# Nanobody variants on the aromatic face of a DUF1579 domain-containing protein

One tryptophan on this target's binding face takes contacts from four different binder residues, so it is a good place to start reading the site. The target is a bacterial DUF1579 domain-containing protein, and the binder is a nanobody. Every structure and every verdict here comes from computation: the binding calls are predictions scored on modelled interfaces, not measurements.

Target sequence: MYKILNGIGNIDNFLATFDGEPFEGMTVRLFNPKTKLWSIYWADSNTGILDKPVIGSFEHKVGHFFSKDIYEEKNVIQVFRWDARDEKNPVWSQAMSDDNGKTWEWNWYMYMTKTH

Starting nanobody: QVQLQESGGGLVQPGGSLRLSCAASGRDFSNYSMSWFRQAPGKEREFVATASGSGGRTFYADSVQGRFTVSRDNAKNTVYLQMNSLKPEDTAVYYCAISDRRYGFLRILYWGQGTQVTVSS

Computed backbone of the complex, before any changes:
């Protein structure tokens, strides 16, 4: 991860090989000081297109990142939550809403343990 | 139409082994991650393991590291979970899932219907 734009952004690359073919992905994260929101952008070597951003923010050590998607032919909002209030044992989780954020179904959790 | 079909679940004694399979149909998923999740009664669905697309990168939850092995056969559009040294706490419905790798999130596009694994003496 590399800081950019005097620290209001960061960039990082994902490198892989698919069936002997090289693949590169790029994630760019930008902080908007007016809205206090992060925008997370993706591009990859298959498309060369900067995708629509995922939007989110942190409150203390909990981040919430929102995207609009289609899931099973329905318009949904997804939220990805990074909960690092226990810094050694962070948790990723994901929920979906099919009613514009009125109700949420939490679908999965990824329990992590940071190594020292 | 995308469909995920898990198989290989069952009853096994502690210390035993099972191999789960999940065959995907409807499109080619060789460029996608194929993952395993599990849900025990009364608990939330939790991540178990993932095999990224071709190139063979794998990642495991700490609770299964060293006991479970995820693998895939892209020609068959299939992901496998070899589960060794099974414990009663591994009892759950196991789901396969397909995700893309965009934005660095585990973005689930499709879920399987699940297969029951029961570990008891």
């Amino acid at each position: 991860m590399y800081k950019i734009l005097n620290g209001i952004g960061n960039i990082d690359n994902f490198l892989a090989t698919f069936d002997g073919e090289p693949f590169e992905g790029m994630t760019v994260r930008l902080f908007n000081p007016k809205t206090k929101l992060w925008s997370i952008y993706w591009a990859d070597s298959n498309t060369g297109i900067l995708d629509k951003p995922v939007i989110g923010s942190f409150e203390h050590k909990v981040g919430h990142f929102f995207s609009k998607d289609i899931y099973e032919e329905k318009n949904v909002i997804q939220v990805f939550r990074w909960d690092a209030r226990d810094e050694k044992n962070p948790v990723w989780s994901q929920a979906m809403s099919d009613d514009n954020g009125k109700t949420w179904e939490w679908n999965w959790y990824m329990y992590m343990t940071k190594t020292h | 139409q995308v469909q995920l079909q898990e198989s290989g679940g069952g009853l096994v004694q502690p210390g035993g082994s099972l191999r789960l399979s999940c065959a995907a149909s409807g499109r080619d998923f060789s460029n996608y991650s194929m993952s395993w999740f599990r849900q025990a009664p009364g608990k939330e669905r939790e991540f178990v393991a993932t095999a990224s697309g071709s190139g063979g990168r794998t990642f495991y939850a700490d609770s299964v590291q060293g006991r479970f092995t995820v693998s895939r056969d892209n020609a068959k559009n299939t992901v496998y979970l070899q589960m060794n040294s099974l414990k009663p706490e591994d009892t759950a419905v196991y789901y396969c899932a397909i995700s893309d790798r965009r934005y660095g999130f585990l973005r689930i596009l499709y879920w399987g219907q699940g297969t029951q694994v029961t570990v008891s003496s």

Numbering is sequential along each chain, not an antibody scheme. The tryptophan is target W108, touched by binder F37, L106, I108 and W111. Around it lies a largely aromatic surface with a few acids, including D51, which pairs with binder R102. Each variant below is built on the working design. If it outperforms, it becomes the working design; if not, it is dropped.

## L106M

The first variant changes CDR3 residue 106 from leucine to methionine, and it outperforms the starting design in silico. L106 rests against target W108. M106 keeps that contact and adds target M110, while S54 in CDR2 gains contact with target A16. A plausible reason is that methionine stays hydrophobic while reaching a second greasy neighbor.

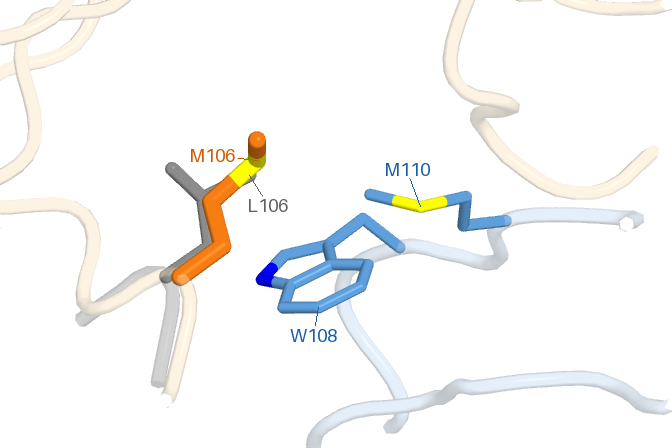
Close-up of L106M with target W108 and M110; the old side chain is gray, the new one orange and the target's residues blue. These views use one predicted model apiece and draw its polar contacts as dashes; the text counts only contacts that most of the models share.

## R102F/F105Q

This pair swaps characters within CDR3: a charge becomes an aromatic ring at 102, and an aromatic ring becomes a polar amide at 105. It underperforms the working design by a wide margin in silico. R102 had contacted target W42 and paired with D51; F102 holds no steady contact. F105 had been buried among target I40, V54, F65, F80 and W92, and Q105 only grazes most of them. The pose shifts too. Losing a charge pair and a hydrophobic anchor together probably hurts, but the pair can't say which matters more.

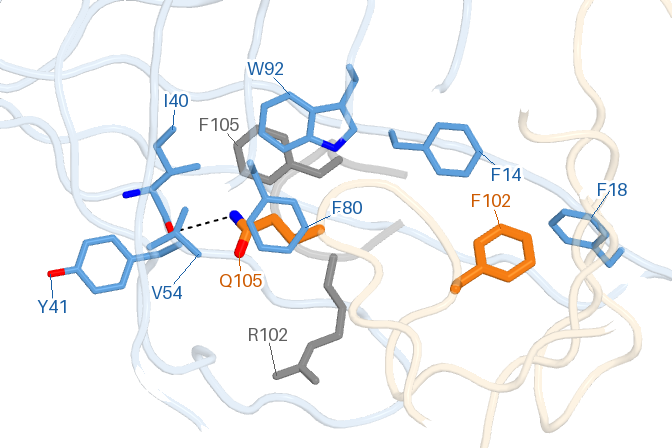
Close-up of R102F and F105Q with target F14, F18, I40, Y41, V54, F80 and W92.

## R102Y/Y103P

Here the neighbors 102 and 103 change together, to tyrosine and proline. The variant underperforms in silico, again by a wide margin. Y102 touches target F23 and W42 but has no charge to offer D51. Y103 had covered target I40, Y41, W42 and V54 and hydrogen-bonded to the backbone of K52; P103 makes only faint contact elsewhere, and the binder moves. Proline has neither the ring nor the hydroxyl of tyrosine, a likely part of the problem.

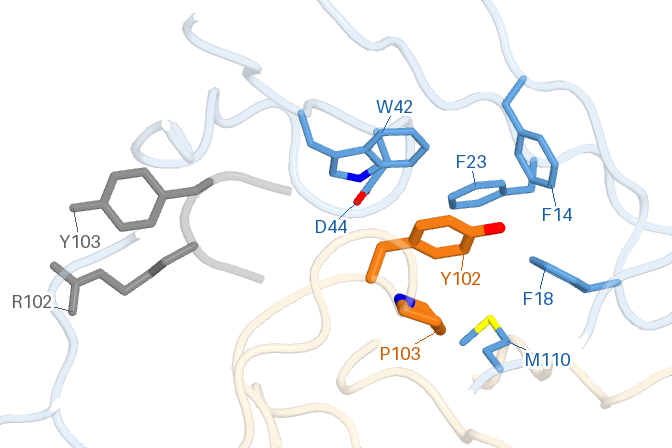
Close-up of R102Y and Y103P, the old binder laid onto the new pose, with target F14, F18, F23, W42, D44 and M110.

## N31W/S54T/R57N

Three mutations land in CDR1 and CDR2, and together they outperform the working design in silico. N31 touched only target F18; W31 reaches F18, E21, F23 and N46. T54 hydrogen-bonds to T17 through both backbone and side chain, and N57, where arginine had no steady contact, bonds to the backbone of L15 and touches A16. Framework N74 also picks up target D19. A large aromatic at 31 plausibly suits the F18 and F23 patch, though the gain belongs to the trio.

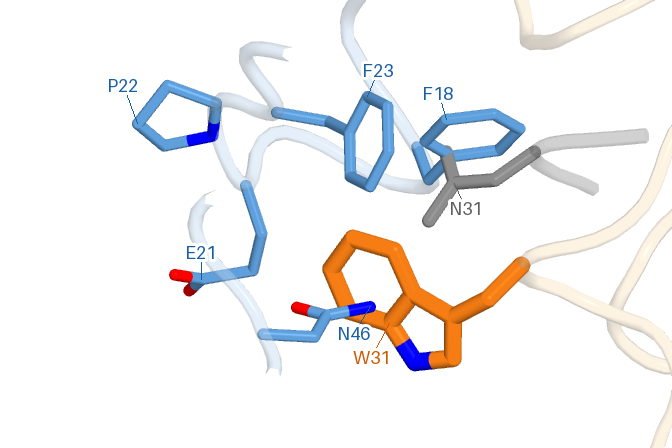
Close-up of N31W with target F18, E21, P22, F23 and N46.

## S52G/N57R/Y103N

This variant trims S52 to glycine, returns 57 to arginine and makes 103 an asparagine. It underperforms by a wide margin in silico. S52 loses its contact with target F14, and R57 loses the links to L15 and A16. N103 still hydrogen-bonds to the backbones of I40 and K52, yet of tyrosine's broad set of side-chain neighbors it keeps only V54. The pose shifts and W31 loses most of its contacts. Asparagine can replace polar bonds but not an aromatic surface, which may be part of the cost.

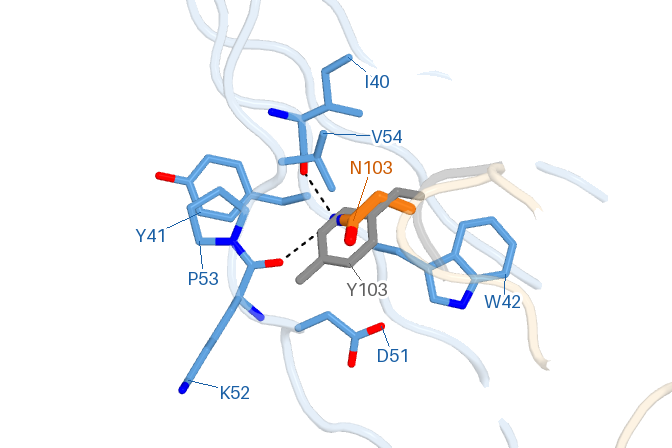
Close-up of Y103N with target I40, Y41, W42, D51, K52, P53 and V54.

## R101W

At the start of the CDR3 contact stretch, arginine 101 becomes tryptophan, and the variant underperforms in silico, though less severely than the previous one. R101 leans on target F14, and so does W101. The one listed loss is remote: N57 no longer bonds to the backbone of L15. The contacts don't really explain the result.

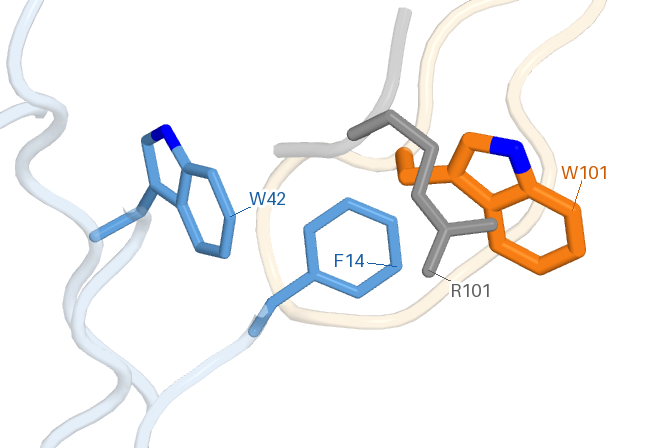
Close-up of R101W with target F14 and W42.

## R102K/I108H

Lysine replaces arginine at 102, and histidine replaces isoleucine at 108. In silico the pair underperforms by a wide margin. The model doesn't settle on a trustworthy placement, so there are no new contacts to read. In the working design, R102 pairs with target D51 and I108 sits against W108. Lysine keeps the positive charge, while histidine is more polar than isoleucine; that makes 108 the more obvious suspect, but this variant alone doesn't isolate it.

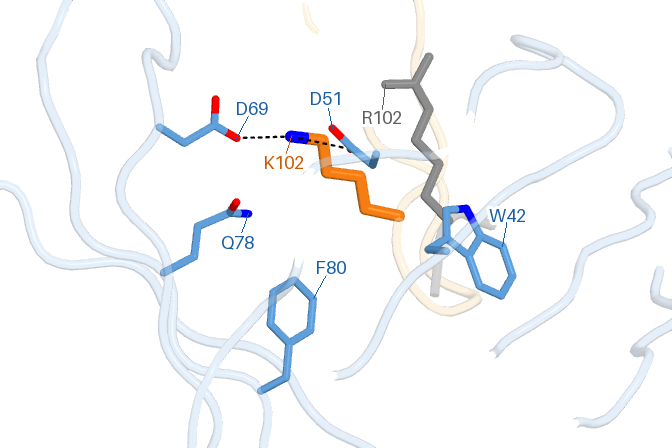
Close-up of R102K with target W42, D51, D69, Q78 and F80.

## F105L/I108S

Two hydrophobic CDR3 residues shrink here, and the variant underperforms in silico by a wide margin. Again no reliable pose emerges. F105 normally fills the space among target I40, V54, F65, F80 and W92, and I108 faces W108. Leucine is still greasy but lacks the ring, and serine is small and polar, so weaker hydrophobic contact is a reasonable guess for the pair.

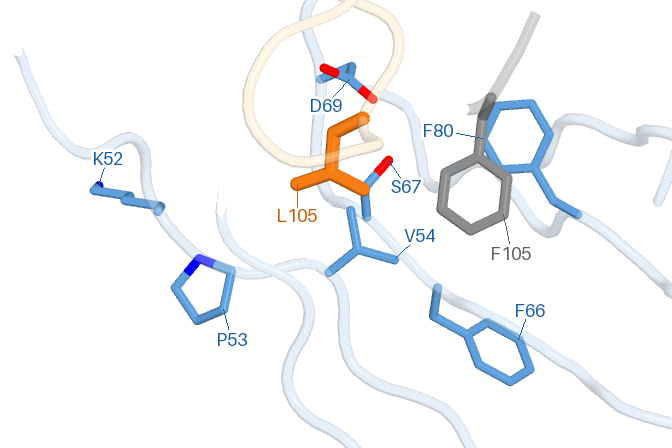
Close-up of F105L, the variant laid onto the earlier design's pose, with target K52, P53, V54, F66, S67, D69 and F80.

## R107K

This single charge-preserving mutation in CDR3 underperforms the working design by a wide margin in silico. That is surprising, because K107 keeps both the salt bridge to target D69 and the contact with F80. What disappears lies in CDR2: T54's backbone bond with T17, and N57's contacts with L15 and A16. Nothing at position 107 itself explains the drop.

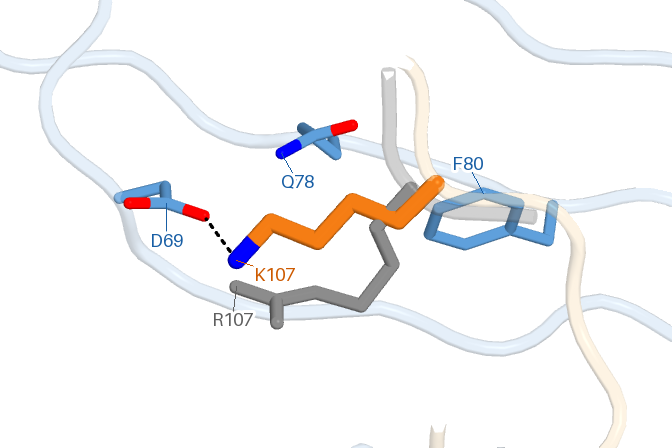
Close-up of R107K with target D69, Q78 and F80.

## Y103K

Tyrosine 103 becomes lysine, alone this time, and the result underperforms by a wide margin in silico. Y103 had spanned target I40 through W42 and D51 through V54. K103 keeps only W42 and forms a salt bridge with D12. N74 loses D19 and R101 loses F14. The new charge pair apparently doesn't repay the lost aromatic contact.

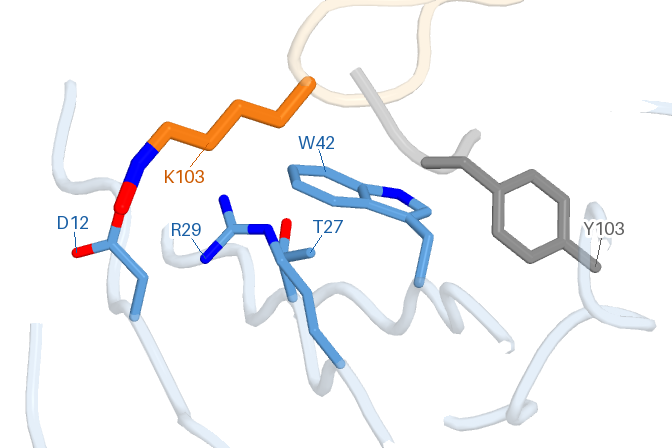
Close-up of Y103K, the old binder laid onto the new pose, with target D12, T27, R29 and W42.

## Y103L

Leucine at 103 also underperforms in silico by a wide margin. It retains only a faint touch on target W42, the pose shifts, and W31 comes away from F18, F23 and N46. Leucine is hydrophobic but has no ring or hydroxyl, so greasiness alone seems insufficient here.

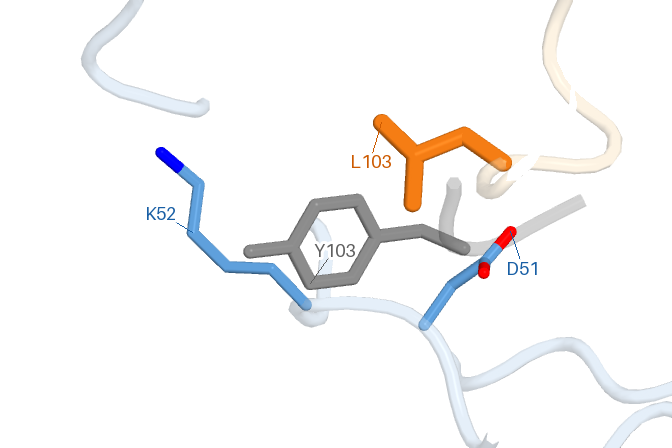
Close-up of Y103L, the old binder laid onto the new pose, with target D51 and K52.

## S52D/G104A/M106I

This trio spans CDR2 and CDR3, and it underperforms by a wide margin in silico. D52 loses target F14, and A104 loses the slight contact G104 had with T27 and W42. I106 still meets W108 and M110, so the local contacts at 106 survive. T54 and N57 lose bonds at T17 and L15. An acid beside a phenylalanine is a poor match, but the three effects can't be separated.

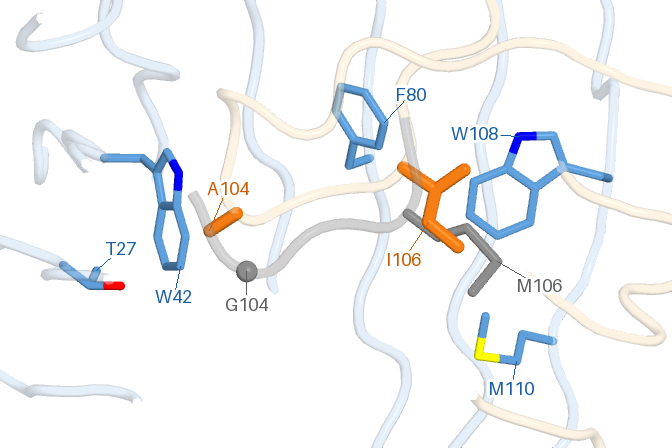
Close-up of G104A and M106I with target T27, W42, F80, W108 and M110.

## Y103V

Valine at 103 underperforms in silico, once more by a wide margin. V103 has no steady target contact at all, the binder shifts, and W31 loses F18 and F23. The small side chain probably can't cover what tyrosine did.

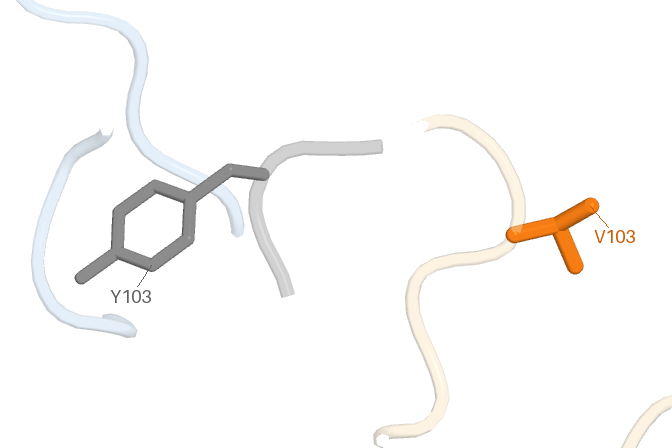
Close-up of Y103V, the old binder laid onto the new pose; no target residue is close enough to be drawn.

## S99G/R102K

Glycine replaces serine at 99, and lysine returns at 102, this time without a change at 108. The pair outperforms the working design in silico. Neither S99 nor G99 touches the target. K102 reproduces arginine's contacts, W42 and the salt bridge to D51, and M106 gains a backbone hydrogen bond to W92. Keeping the positive charge opposite D51 fits the result, though the credit is shared.

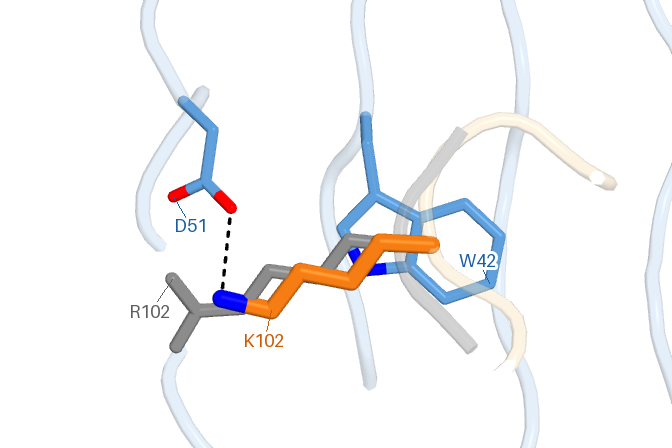
Close-up of R102K with target W42 and D51.

## W31Y/K102Y

Both positions become tyrosine, and the variant underperforms by a wide margin in silico. Y31 keeps target F18 but loses E21, F23 and N46. Y102 leaves W42 and D51 for S67 and F80. The smaller ring at 31 and the missing charge at 102 both plausibly contribute.

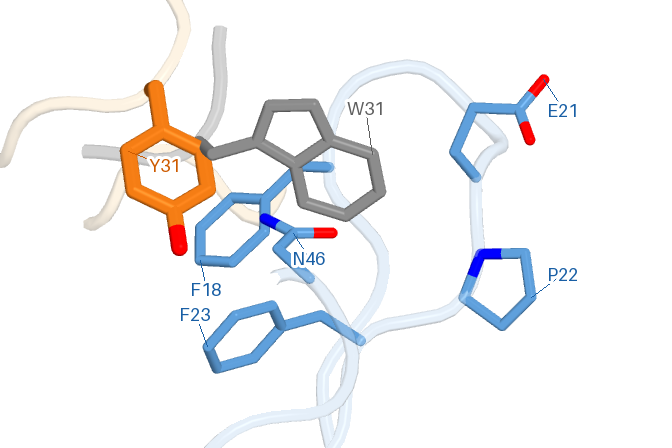
Close-up of W31Y with target F18, E21, P22, F23 and N46.

## W31D/K102R/Y103H

Aspartate, arginine and histidine come in together, and they underperform by a wide margin in silico. D31 touches nothing steadily. R102 only brushes D51 and D69, although arginine held D51 well earlier. H103 bonds with D51, K52 and S67 but loses I40, Y41 and W42, and the pose shifts. An acid is an unlikely substitute for tryptophan beside F18 and F23.

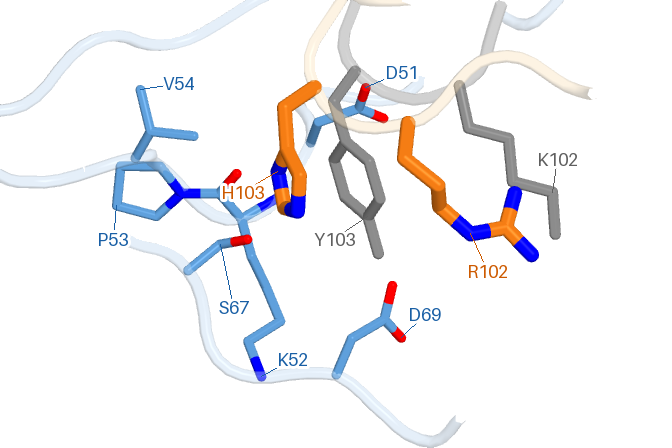
Close-up of K102R and Y103H, the old binder laid onto the new pose, with target D51, K52, P53, V54, S67 and D69.

## G53R/F59Y/Y103T

Two CDR2 mutations join threonine at 103, and the variant underperforms by a wide margin in silico. R53 and Y59 make only marginal contacts, with Y59 loosening F59's hold on target M110. T103 touches P53 and V54 but gives up I40, Y41 and W42. Threonine keeps a hydroxyl without the ring, which may again be too little.

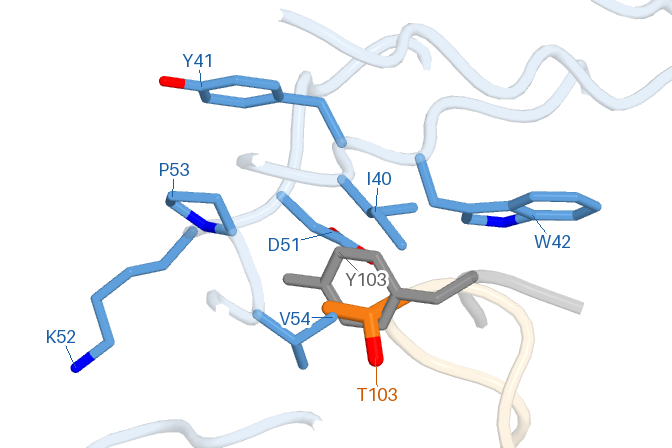
Close-up of Y103T with target I40, Y41, W42, D51, K52, P53 and V54.

## S30G/N57D/Y103E

Glycine at 30, aspartate at 57 and glutamate at 103 underperform by a wide margin in silico. D57 loses target L15 and A16, and E103 keeps only V54. Placing a negative charge close to D51 is plausibly unfavorable, though the other changes cloud the reading.

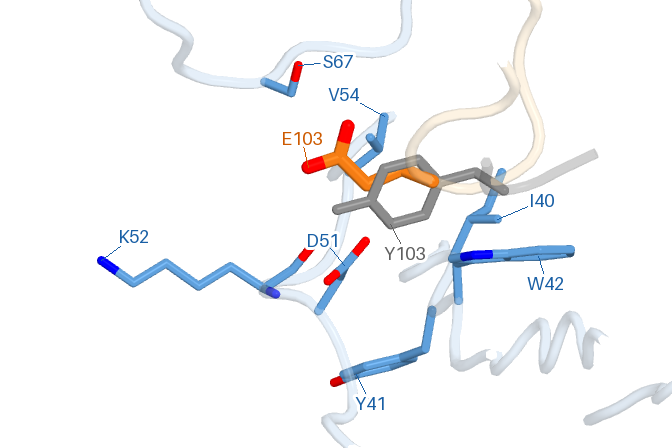
Close-up of Y103E with target I40, Y41, W42, D51, K52, V54 and S67.

## The best design and what this target wants

The best design is the working design set by S99G/R102K, which also carries L106M and N31W/S54T/R57N. It outperforms the starting nanobody by a wide margin in silico.

Best design: QVQLQESGGGLVQPGGSLRLSCAASGRDFSWYSMSWFRQAPGKEREFVATASGTGGNTFYADSVQGRFTVSRDNAKNTVYLQMNSLKPEDTAVYYCAIGDRKYGFMRILYWGQGTQVTVSS

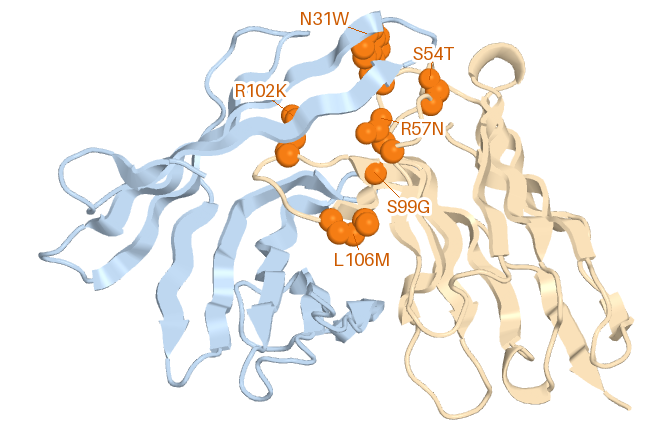
The whole final complex, target pale blue and binder pale orange, with the side chains that differ from the start as orange spheres.

The predictions favor a CDR3 built around Y103. Every replacement tried there fares far worse, including lysine, leucine and valine on their own, so this spot wants tyrosine's ring and hydroxyl together. At 102 they favor a positive charge facing target D51; arginine and lysine both serve, while the aromatic swaps fail, though always alongside another change.

F105 and I108 are best left hydrophobic, against the I40/F80/W92 pocket and W108 respectively, but their replacements were only tested in combination. Methionine suits 106, where it meets W108 and M110. Keep R107, since even lysine is predicted to cost a lot for reasons the contacts don't show, and keep R101 over tryptophan.

Around target F18 and F23, a large aromatic at 31 looks best, with T54 and N57 bonding to T17 and L15 nearby; that support comes from grouped mutations. Avoid acids at 31, 52, 57 and 103, with the same caution about combinations. The framework contacts with W108 through Y111 were never varied, so preserving them is the prudent choice, not a tested one.